Researcher: The target is a PilZ domain-containing protein from Pontibacterium, possibly just one domain of it: MIEFQYEYESGRRAYRHDVVDSDGFRLTVAGHVCEAVNLSENGVAYRAVGPMGEDLKPAELEFSLDGVPISVCCNLQCVRVDAGIHCCTFTAMSERQHLMLSRFIMQCQKAYIRRERGVR

The starting design is a 71-residue minibinder: SAEARRELVRRLQRLLDALDEGGGAAEYREWRDQYLRNSRGNPELQELYRKMMNFLRETYGDSPVIRAANQ

Here is the predicted structure of the unmutated complex.
């Protein structure tokens, strides 16, 4: 059994979704469109040039829920940079925005499973 | 009708922001009025509006604005 959404007794981790083009997810950080690498309900990893800054960065997440375009504005706190990938946590996100993001991630996971199985 | 669709989406986002702040009555009326002006003979826009209303009901059903809209 693989522990993708589950940690040992020390804590619980959210499912991390590897972002693909068909997800229709768009990330803007400090006014620049960035390549999102993975996404969870708690954070996003994206490609960027430069060192990890200490300042919170404004961000906009764009996606669709059941055909309805959604935009979420929040802040990113970068916690680690690894090989040009900035791993960040979300702050300034309301409970409803977290819910919408979680629903989006679930839609992406369902779409991924459908592609892997080829079920029609 | 692509311009009408883009404007309806834009107004929905403003409405969602206002609902999160505890308001949204004016934004709801503006969004609905934008739809009504452009809906005749536009089944694609009608379908989008229906999806948006279902989304509002599901996600913001506890808002006074959305409850009043159902009366």
């Amino acid at each position: 059994m693989i522990e993708f959404q589950y940690e040992y007794e020390s804590g619980r981790r959210a499912y991390r979704h590897d972002v693909v083009d068909s997800d229709g997810f768009r990330l803007t950080v400090a006014g620049h469109v960035c390549e999102a690498v993975n996404l969870s309900e708690n954070g996003v990893a994206y490609r960027a040039v430069g060192p990890m800054g200490e300042d919170l960065k404004p961000a906009e997440l764009e996606f669709s829920l059941d055909g309805v375009p959604i935009s979420v504005c929040c802040n990113l706190q970068c916690v680690r940079v690894d090989a040009g990938i900035h791993c960040c946590t979300f702050t300034a996100m309301s409970e409803r925005q977290h819910l919408m993001l979680s629903r989006f991630i679930m839609q992406c996971q369902k779409a991924y499973i459908r592609r892997e199985r080829g079920v029609r | 009708s692509a311009e009408a669709r883009r404007e309806l989406v834009r107004r929905l986002q403003r409405l969602l922001d206002a609902l999160d702040e505890g308001g949204g009555a004016a934004e709801y009326r503006e969004w609905r009025d934008q739809y009504l002006r452009n809906s005749r003979g536009n089944p694609e826009l009608q379908e989008l509006y229906r999806k948006m209303m279902n989304f509002l009901r599901e996600t913001y059903g506890d808002s006074p604005v959305i409850r009043a809209a159902n009366q």

Where does it sit?

Modeller: On its first helix, the binder's Val9 rests against target Pro69, and Gln13 hydrogen-bonds to the backbone of target Ser71, both on a strand. From its third helix, Met52 meets target Val68, and Phe55 meets target Leu65, Ile70 and Met100. Binder Glu58, Thr59 and Tyr60 engage a target helix carrying Arg96 and Arg103. All structures and outcomes here come from computation, not experiment.

Researcher: Give me a call on Gln13→Arg: keep, cut, or indifferent?

Modeller: Indifferent; predicted binding is flat. Glutamine hydrogen-bonds to the backbone of target Ser71, and arginine also bonds to that serine and lies against it. The added charge finds no salt bridge, which may explain the tie. The starting design remains the running best.

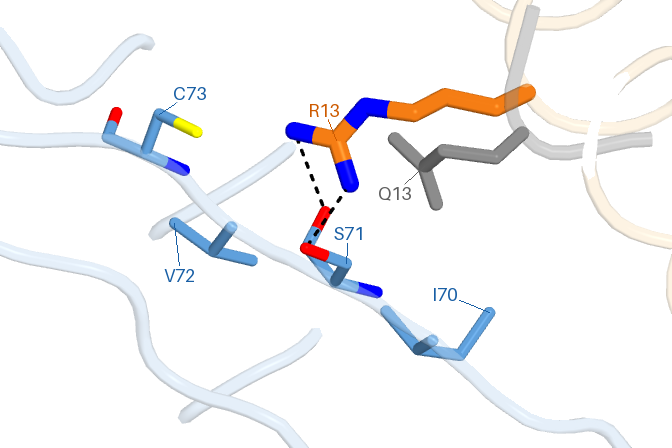
Gln13→Arg near target Ile70, Ser71, Val72 and Cys73, with the old side chain gray, the new one orange and target residues blue. In every panel, a dashed line is a polar contact in that particular model; a bond that most other predictions lack is treated as absent in the text.

Researcher: I'm thinking about Leu12→Met for the binder. Worth it?

Modeller: Probably not; binding is predicted to fall. Leucine only grazes target Val68, and with the more flexible methionine the binder has no reliable placement. So faint an original contact does little to explain the loss. Leu12 stays.

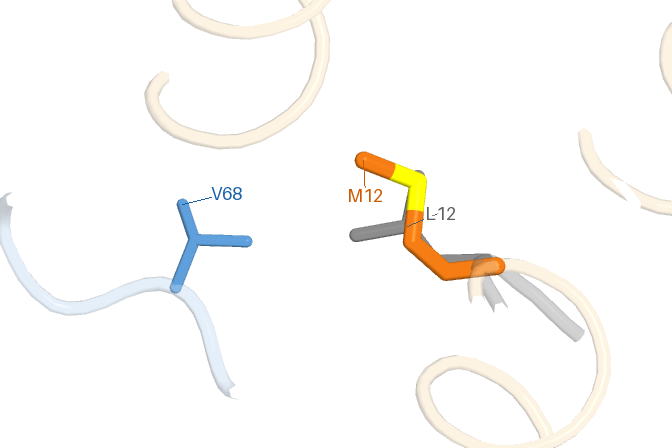
Leu12→Met beside target Val68.

Researcher: Is Leu12→Phe + Leu48→Ala bad news for binding?

Modeller: No, good news: predicted binding rises, and this becomes the running best. Phenylalanine makes real contact with target Val68, plausibly because its broad ring fills space beside that greasy side chain. Ala48 skims target Gly67 as leucine did. The binder also repositions, bringing its Arg6 against target Arg26 and Glu62, while Met52 leaves target Val68 and Phe55 leaves target Leu65 and Ile70. Neither replacement can take sole credit.

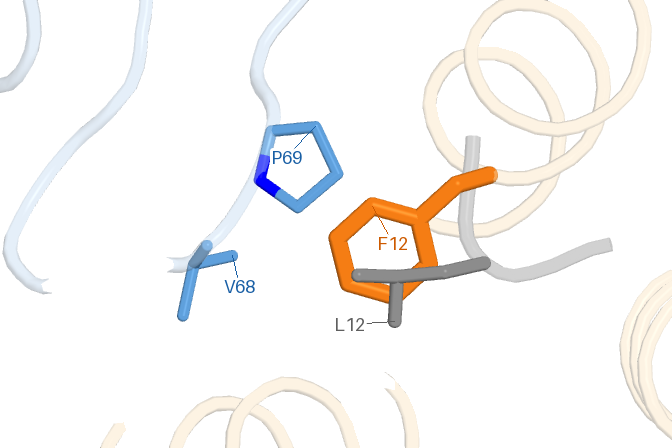
Leu12→Phe with target Val68 and Pro69.

Researcher: Good or bad for binding: Met52→Lys?

Modeller: Very bad, by prediction, so Met52 stays. In the running best it lies against target Pro69, whereas the lysine design has no dependable bound arrangement. The likely trouble is putting a charge, which needs water or a partner, against a nonpolar patch.

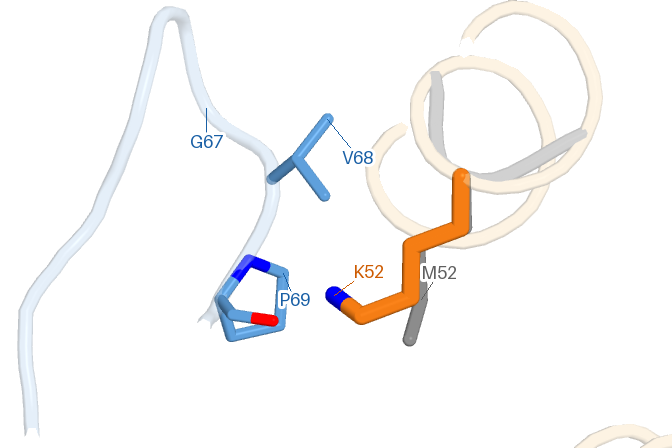
Met52→Lys laid onto the earlier design's pose, with target Gly67, Val68 and Pro69.

Researcher: If the running best acquires Gln13→Asn + Glu27→Asp + Ala48→Leu, which way does binding move?

Modeller: Sharply upward, the prediction says, and all three carry forward. Gln13 had come to merely lean on target Ser71. The shorter asparagine hydrogen-bonds to the backbone of target Pro69 and Ser71 and nestles against Ile70; an amide suits an exposed strand edge because it both donates and accepts hydrogen bonds. Position 27 stays off the target, and the restored Leu48 brushes target Gly67 and Pro69. Binder Phe55 regains target Ile70, and Arg6 loses its contacts. Asn13 is the tempting explanation, but it isn't isolated.

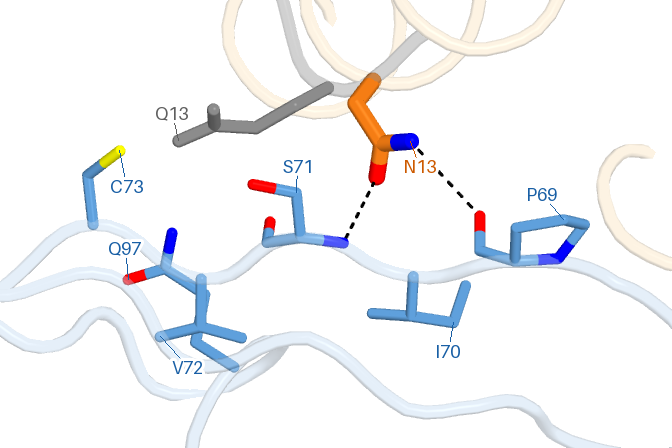
Gln13→Asn with target Pro69, Ile70, Ser71, Val72, Cys73 and Gln97.

Researcher: Is the Phe12→Tyr + Asp20→Glu design a weaker or stronger partner?

Modeller: Much weaker in the model, so it is dropped. Tyrosine still meets target Val68. Asp20 hydrogen-bonds to target Ser94 and forms a salt bridge with Arg96; the longer glutamate keeps the serine but trades the arginine for contact with target Gln97. Binder Leu16, Asp17 and Tyr60 lose interactions with Arg96 too, despite a new backbone bond to it from Thr59. That suggests reach matters as well as charge, though tyrosine's hydroxyl may share the blame.

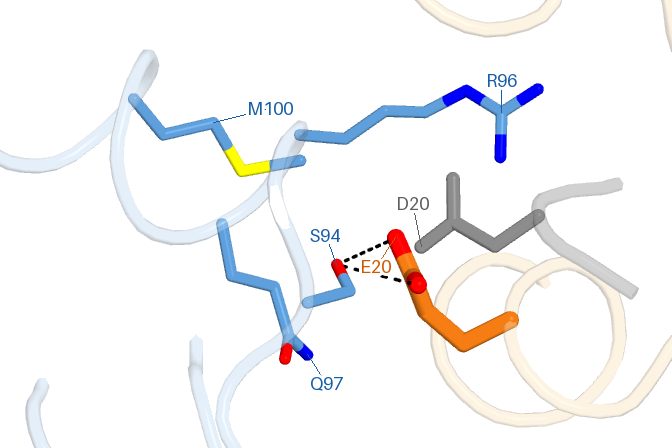
Asp20→Glu with target Ser94, Arg96, Gln97 and Met100.

Researcher: Keep or cut Phe12→Lys + Leu16→Glu + Phe55→Tyr?

Modeller: Cut; predicted binding worsens greatly. Lys12 swaps the ring's contact with target Val68 for a hydrogen bond to the Pro69 backbone, while binder Asn13 loses its backbone bonds to the strand. Glu16 gives up leucine's contact with target Arg96 and only grazes Ile70. Tyr55 retains target Ile70 and Met100 and adds Val68. Charges in formerly nonpolar positions are a plausible cost.

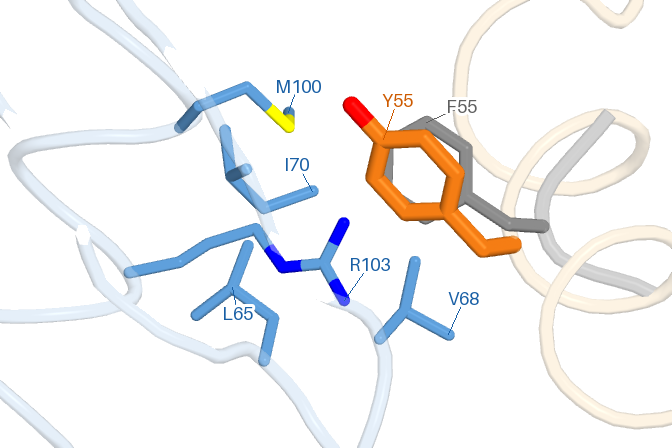
Phe55→Tyr with target Leu65, Val68, Ile70, Met100 and Arg103.

Researcher: Would Val9→Arg + Asn13→Ser + Thr59→Tyr be worth it?

Modeller: Probably not; a steep fall is predicted, with no trustworthy pose, and the running best stands. The design removes valine's nonpolar contact with target Pro69, takes the amide away from the strand, and puts a large ring where threonine just brushes target Arg96. Any of these could be responsible.

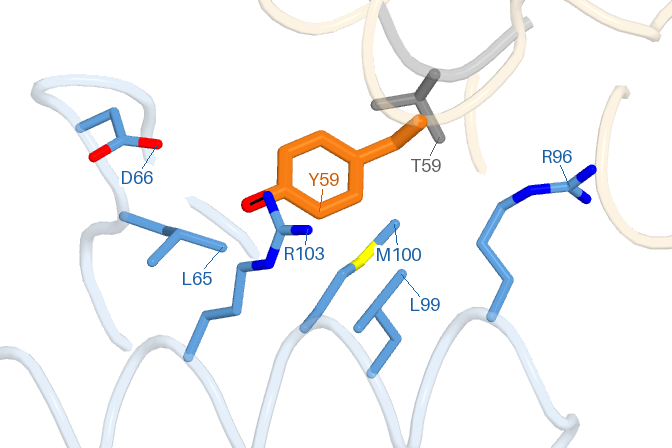
Thr59→Tyr with target Leu65, Asp66, Arg96, Leu99, Met100 and Arg103.

Researcher: Is Phe12→Leu + Thr59→Val + Tyr60→Arg bad news?

Modeller: Yes, modelled binding suffers badly, and the binder's placement is uncertain. Gone are the ring against target Val68, threonine's hydroxyl, and the tyrosine that lies along target Arg96 and hydrogen-bonds to it. An arginine there might repel Arg96, but the effects can't be separated. None is kept.

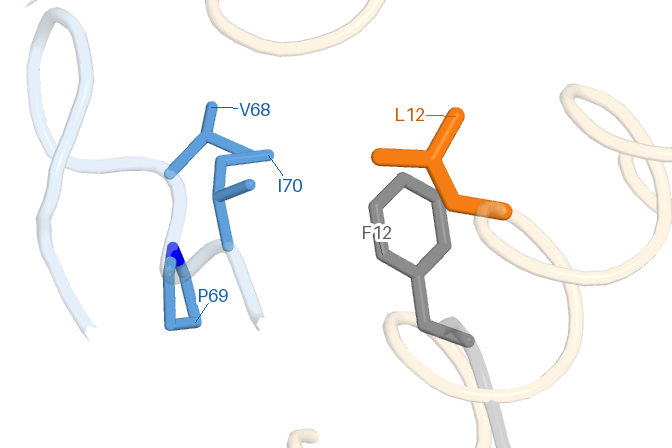
Phe12→Leu with target Val68, Pro69 and Ile70.

Researcher: Good or bad: Glu21→Arg + Asn42→Asp?

Modeller: Neither, as predicted, so the running best is unchanged. These positions make no lasting contact with the target before or after, which probably explains their tolerance of new charges. Elsewhere, binder Leu16 and Asp20 let go of target Arg96, while Phe55 reaches target Leu65 and Thr59 bonds to target Arg103. So losing some Arg96 contacts isn't always costly.

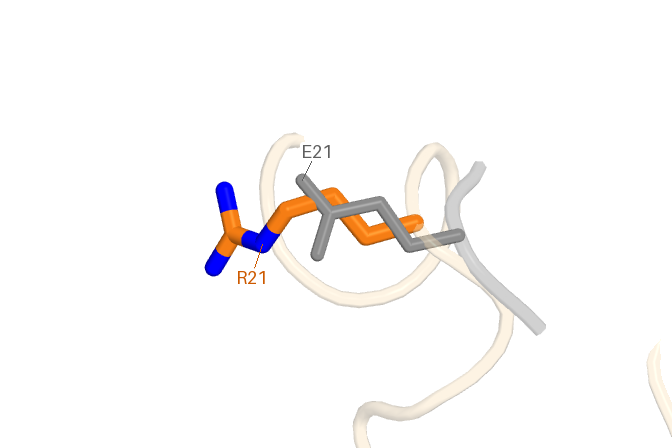
Glu21→Arg, with no target residue near enough to be drawn.

Researcher: Suppose the running best takes Asp17→Tyr + Asp20→Ser + Glu58→Asp. Where does binding go?

Modeller: Downward, most likely, and the design is set aside. Asp17 forms a salt bridge with target Arg96 and a hydrogen bond with Gln97, and tyrosine keeps neither. Ser20 retains only a faint touch on target Ser94 and Arg96. Position 58 is out of contact either way. Removing both carboxylates beside the arginine seems the likeliest cost, despite gains along the binder's third helix.

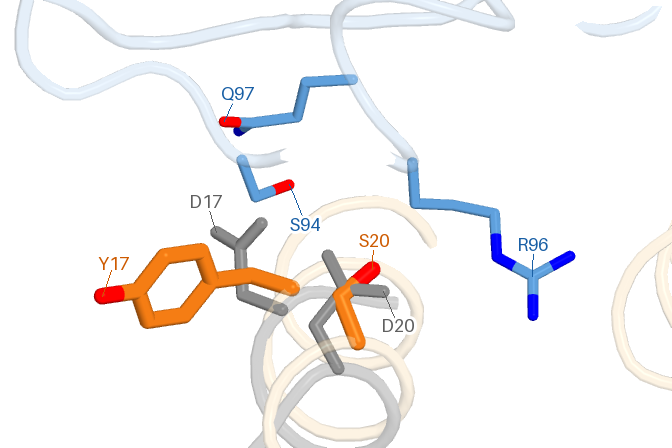
Asp17→Tyr and Asp20→Ser with target Ser94, Arg96 and Gln97.

Researcher: Does Val9→Ala + Gly22→Pro make a weaker or stronger partner?

Modeller: A far weaker one, computationally, so neither stays. Alanine still meets target Pro69, and loop position 22 remains clear of the target. But the binder settles differently: its Arg6 returns to target Arg26 and Glu62, Asn13 loses target Pro69 and Ile70, and Asp20 no longer rests against target Arg96. A smaller support at 9 or a stiffened loop could each cause that.

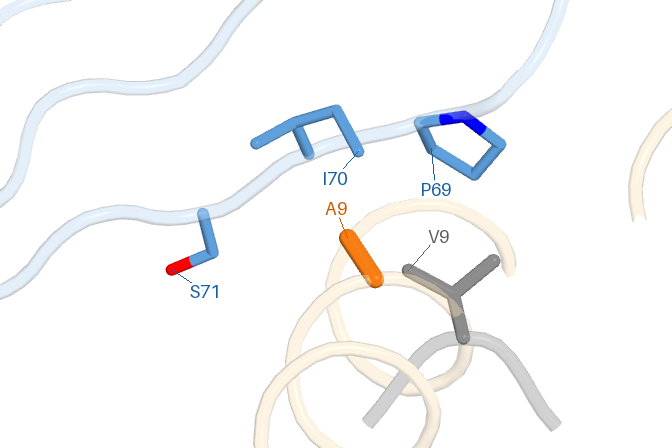
Val9→Ala with target Pro69, Ile70 and Ser71.

Researcher: Your call on Leu48→Ile?

Modeller: Cut; predicted binding drops sharply. Leucine only skims target Gly67 and Pro69, and isoleucine actually sits more firmly against the proline. Yet binder Leu16, Asp17 and Tyr60 lose interactions with target Arg96, while Thr59 gains one. Branching next to the backbone suits helices less well and might disturb this one, but the local contacts don't explain the loss.

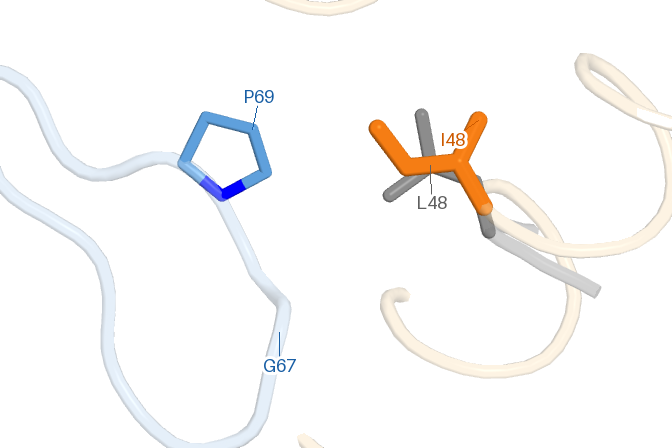
Leu48→Ile with target Gly67 and Pro69.

Researcher: Is Asp17→Gln + Phe55→Tyr + Glu58→Lys worth having?

Modeller: Probably not; a large loss is expected, and the running best holds. Neutral Gln17 forfeits aspartate's links to target Arg96 and Gln97. Tyr55 adds target Leu65 to Ile70 and Met100, but brings a hydroxyl into greasy surroundings. Position 58, previously unengaged, now forms a salt bridge with target Asp66 while approaching the similarly positive Arg103. Binder Leu16 and Tyr60 also loosen from target Arg96. A new salt bridge evidently guarantees nothing.

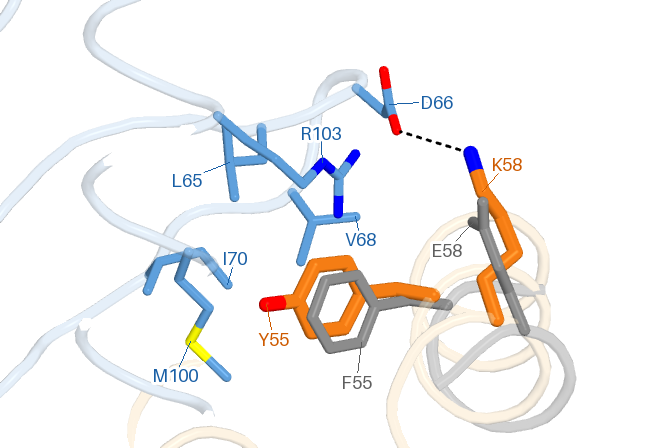
Phe55→Tyr and Glu58→Lys with target Leu65, Asp66, Val68, Ile70, Met100 and Arg103.

Researcher: Does Phe12→Tyr + Asp20→Trp + Phe55→Leu spell trouble?

Modeller: Yes, predicted binding suffers severely, and no pose is credible. The design adds a hydroxyl near target Val68, replaces the carboxylate at target Ser94 and Arg96 with a bulky ring, and shrinks the side chain facing target Ile70 and Met100. This result alone can't assign blame, and the set is discarded.

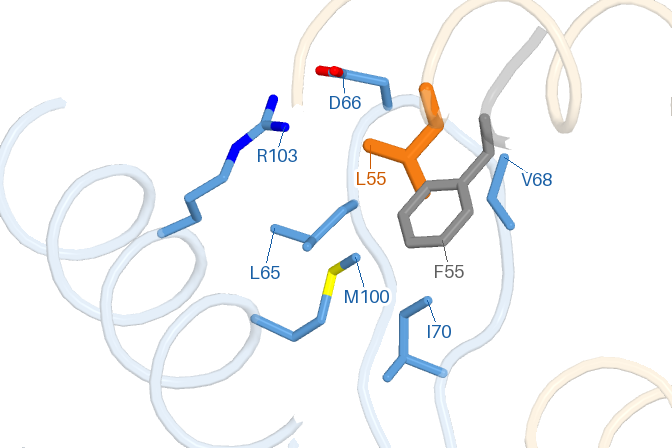
Phe55→Leu with target Leu65, Asp66, Val68, Ile70, Met100 and Arg103.

Researcher: Good or bad: Phe55→Leu by itself?

Modeller: Very good, by prediction, and it becomes the running best. Phenylalanine lies against target Ile70 and Met100; leucine keeps Met100 and exchanges Ile70 for Val68. Binder Leu16 now reaches Met100 and Met52 reaches Val68, although Glu58 nears the similarly negative target Asp66. I infer that a smaller nonpolar side chain lets its neighbours close in. The previous design's loss therefore points to Tyr12, Trp20 or their combination with leucine.

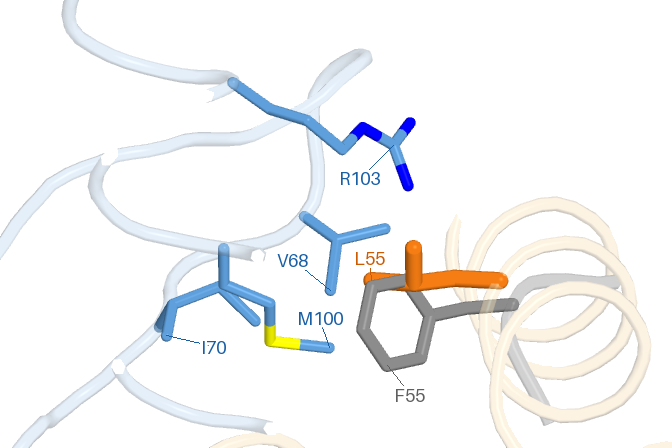
Phe55→Leu with target Val68, Ile70, Met100 and Arg103.

Researcher: If the running best gains Val9→Ile, which way does binding move?

Modeller: Probably nowhere; the prediction stays flat. Both branched, nonpolar side chains rest on target Pro69, and the extra carbon finds no new partner. Val9 stays.

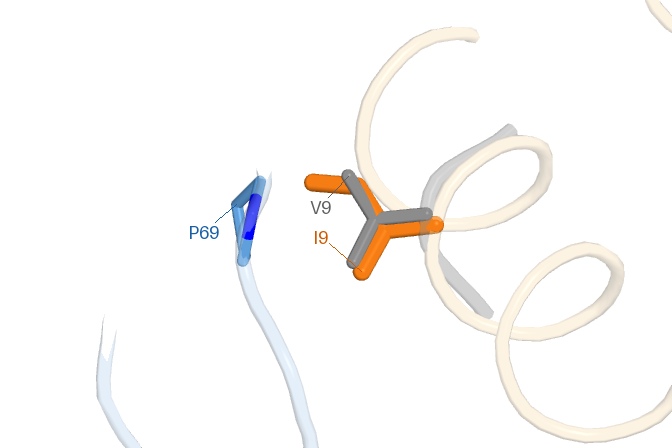
Val9→Ile beside target Pro69.

Researcher: Which design is best overall?

Modeller: The one carrying Leu12→Phe + Gln13→Asn + Glu27→Asp + Phe55→Leu. It is predicted to bind far better than the start, with a confidently modelled interface: SAEARRELVRRFNRLLDALDEGGGAADYREWRDQYLRNSRGNPELQELYRKMMNLLRETYGDSPVIRAANQ

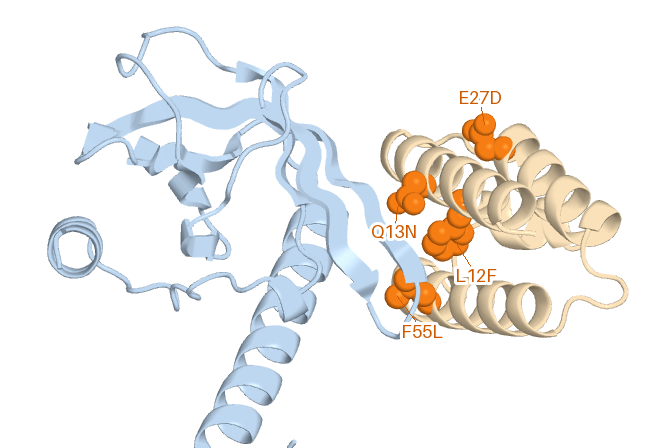
The whole final complex, with the target pale blue, the binder pale orange and side chains that differ from the start as orange spheres.

Researcher: What does this target want from a binder?

Modeller: The predictions favor nonpolar cover for target Val68, Pro69 and Met100: valine or isoleucine at binder position 9, phenylalanine at 12, methionine at 52, and leucine at 16 and 55. They favor Asn13 bonding to the strand's backbone, and Asp17, Asp20 and Tyr60 around target Arg96, with Asp20 also holding Ser94. Binder Thr59 rests against Arg96 and Met100, and Glu58 pairs with target Arg103. Several of these preferences rest on combined replacements; the gain from Leu55 is isolated.

The clearest things to avoid are lysine at 52, isoleucine at 48 and methionine at 12. More tentatively, avoid charges on the nonpolar face, tyrosine at 12 or 55, and replacing the aspartates at 17 and 20.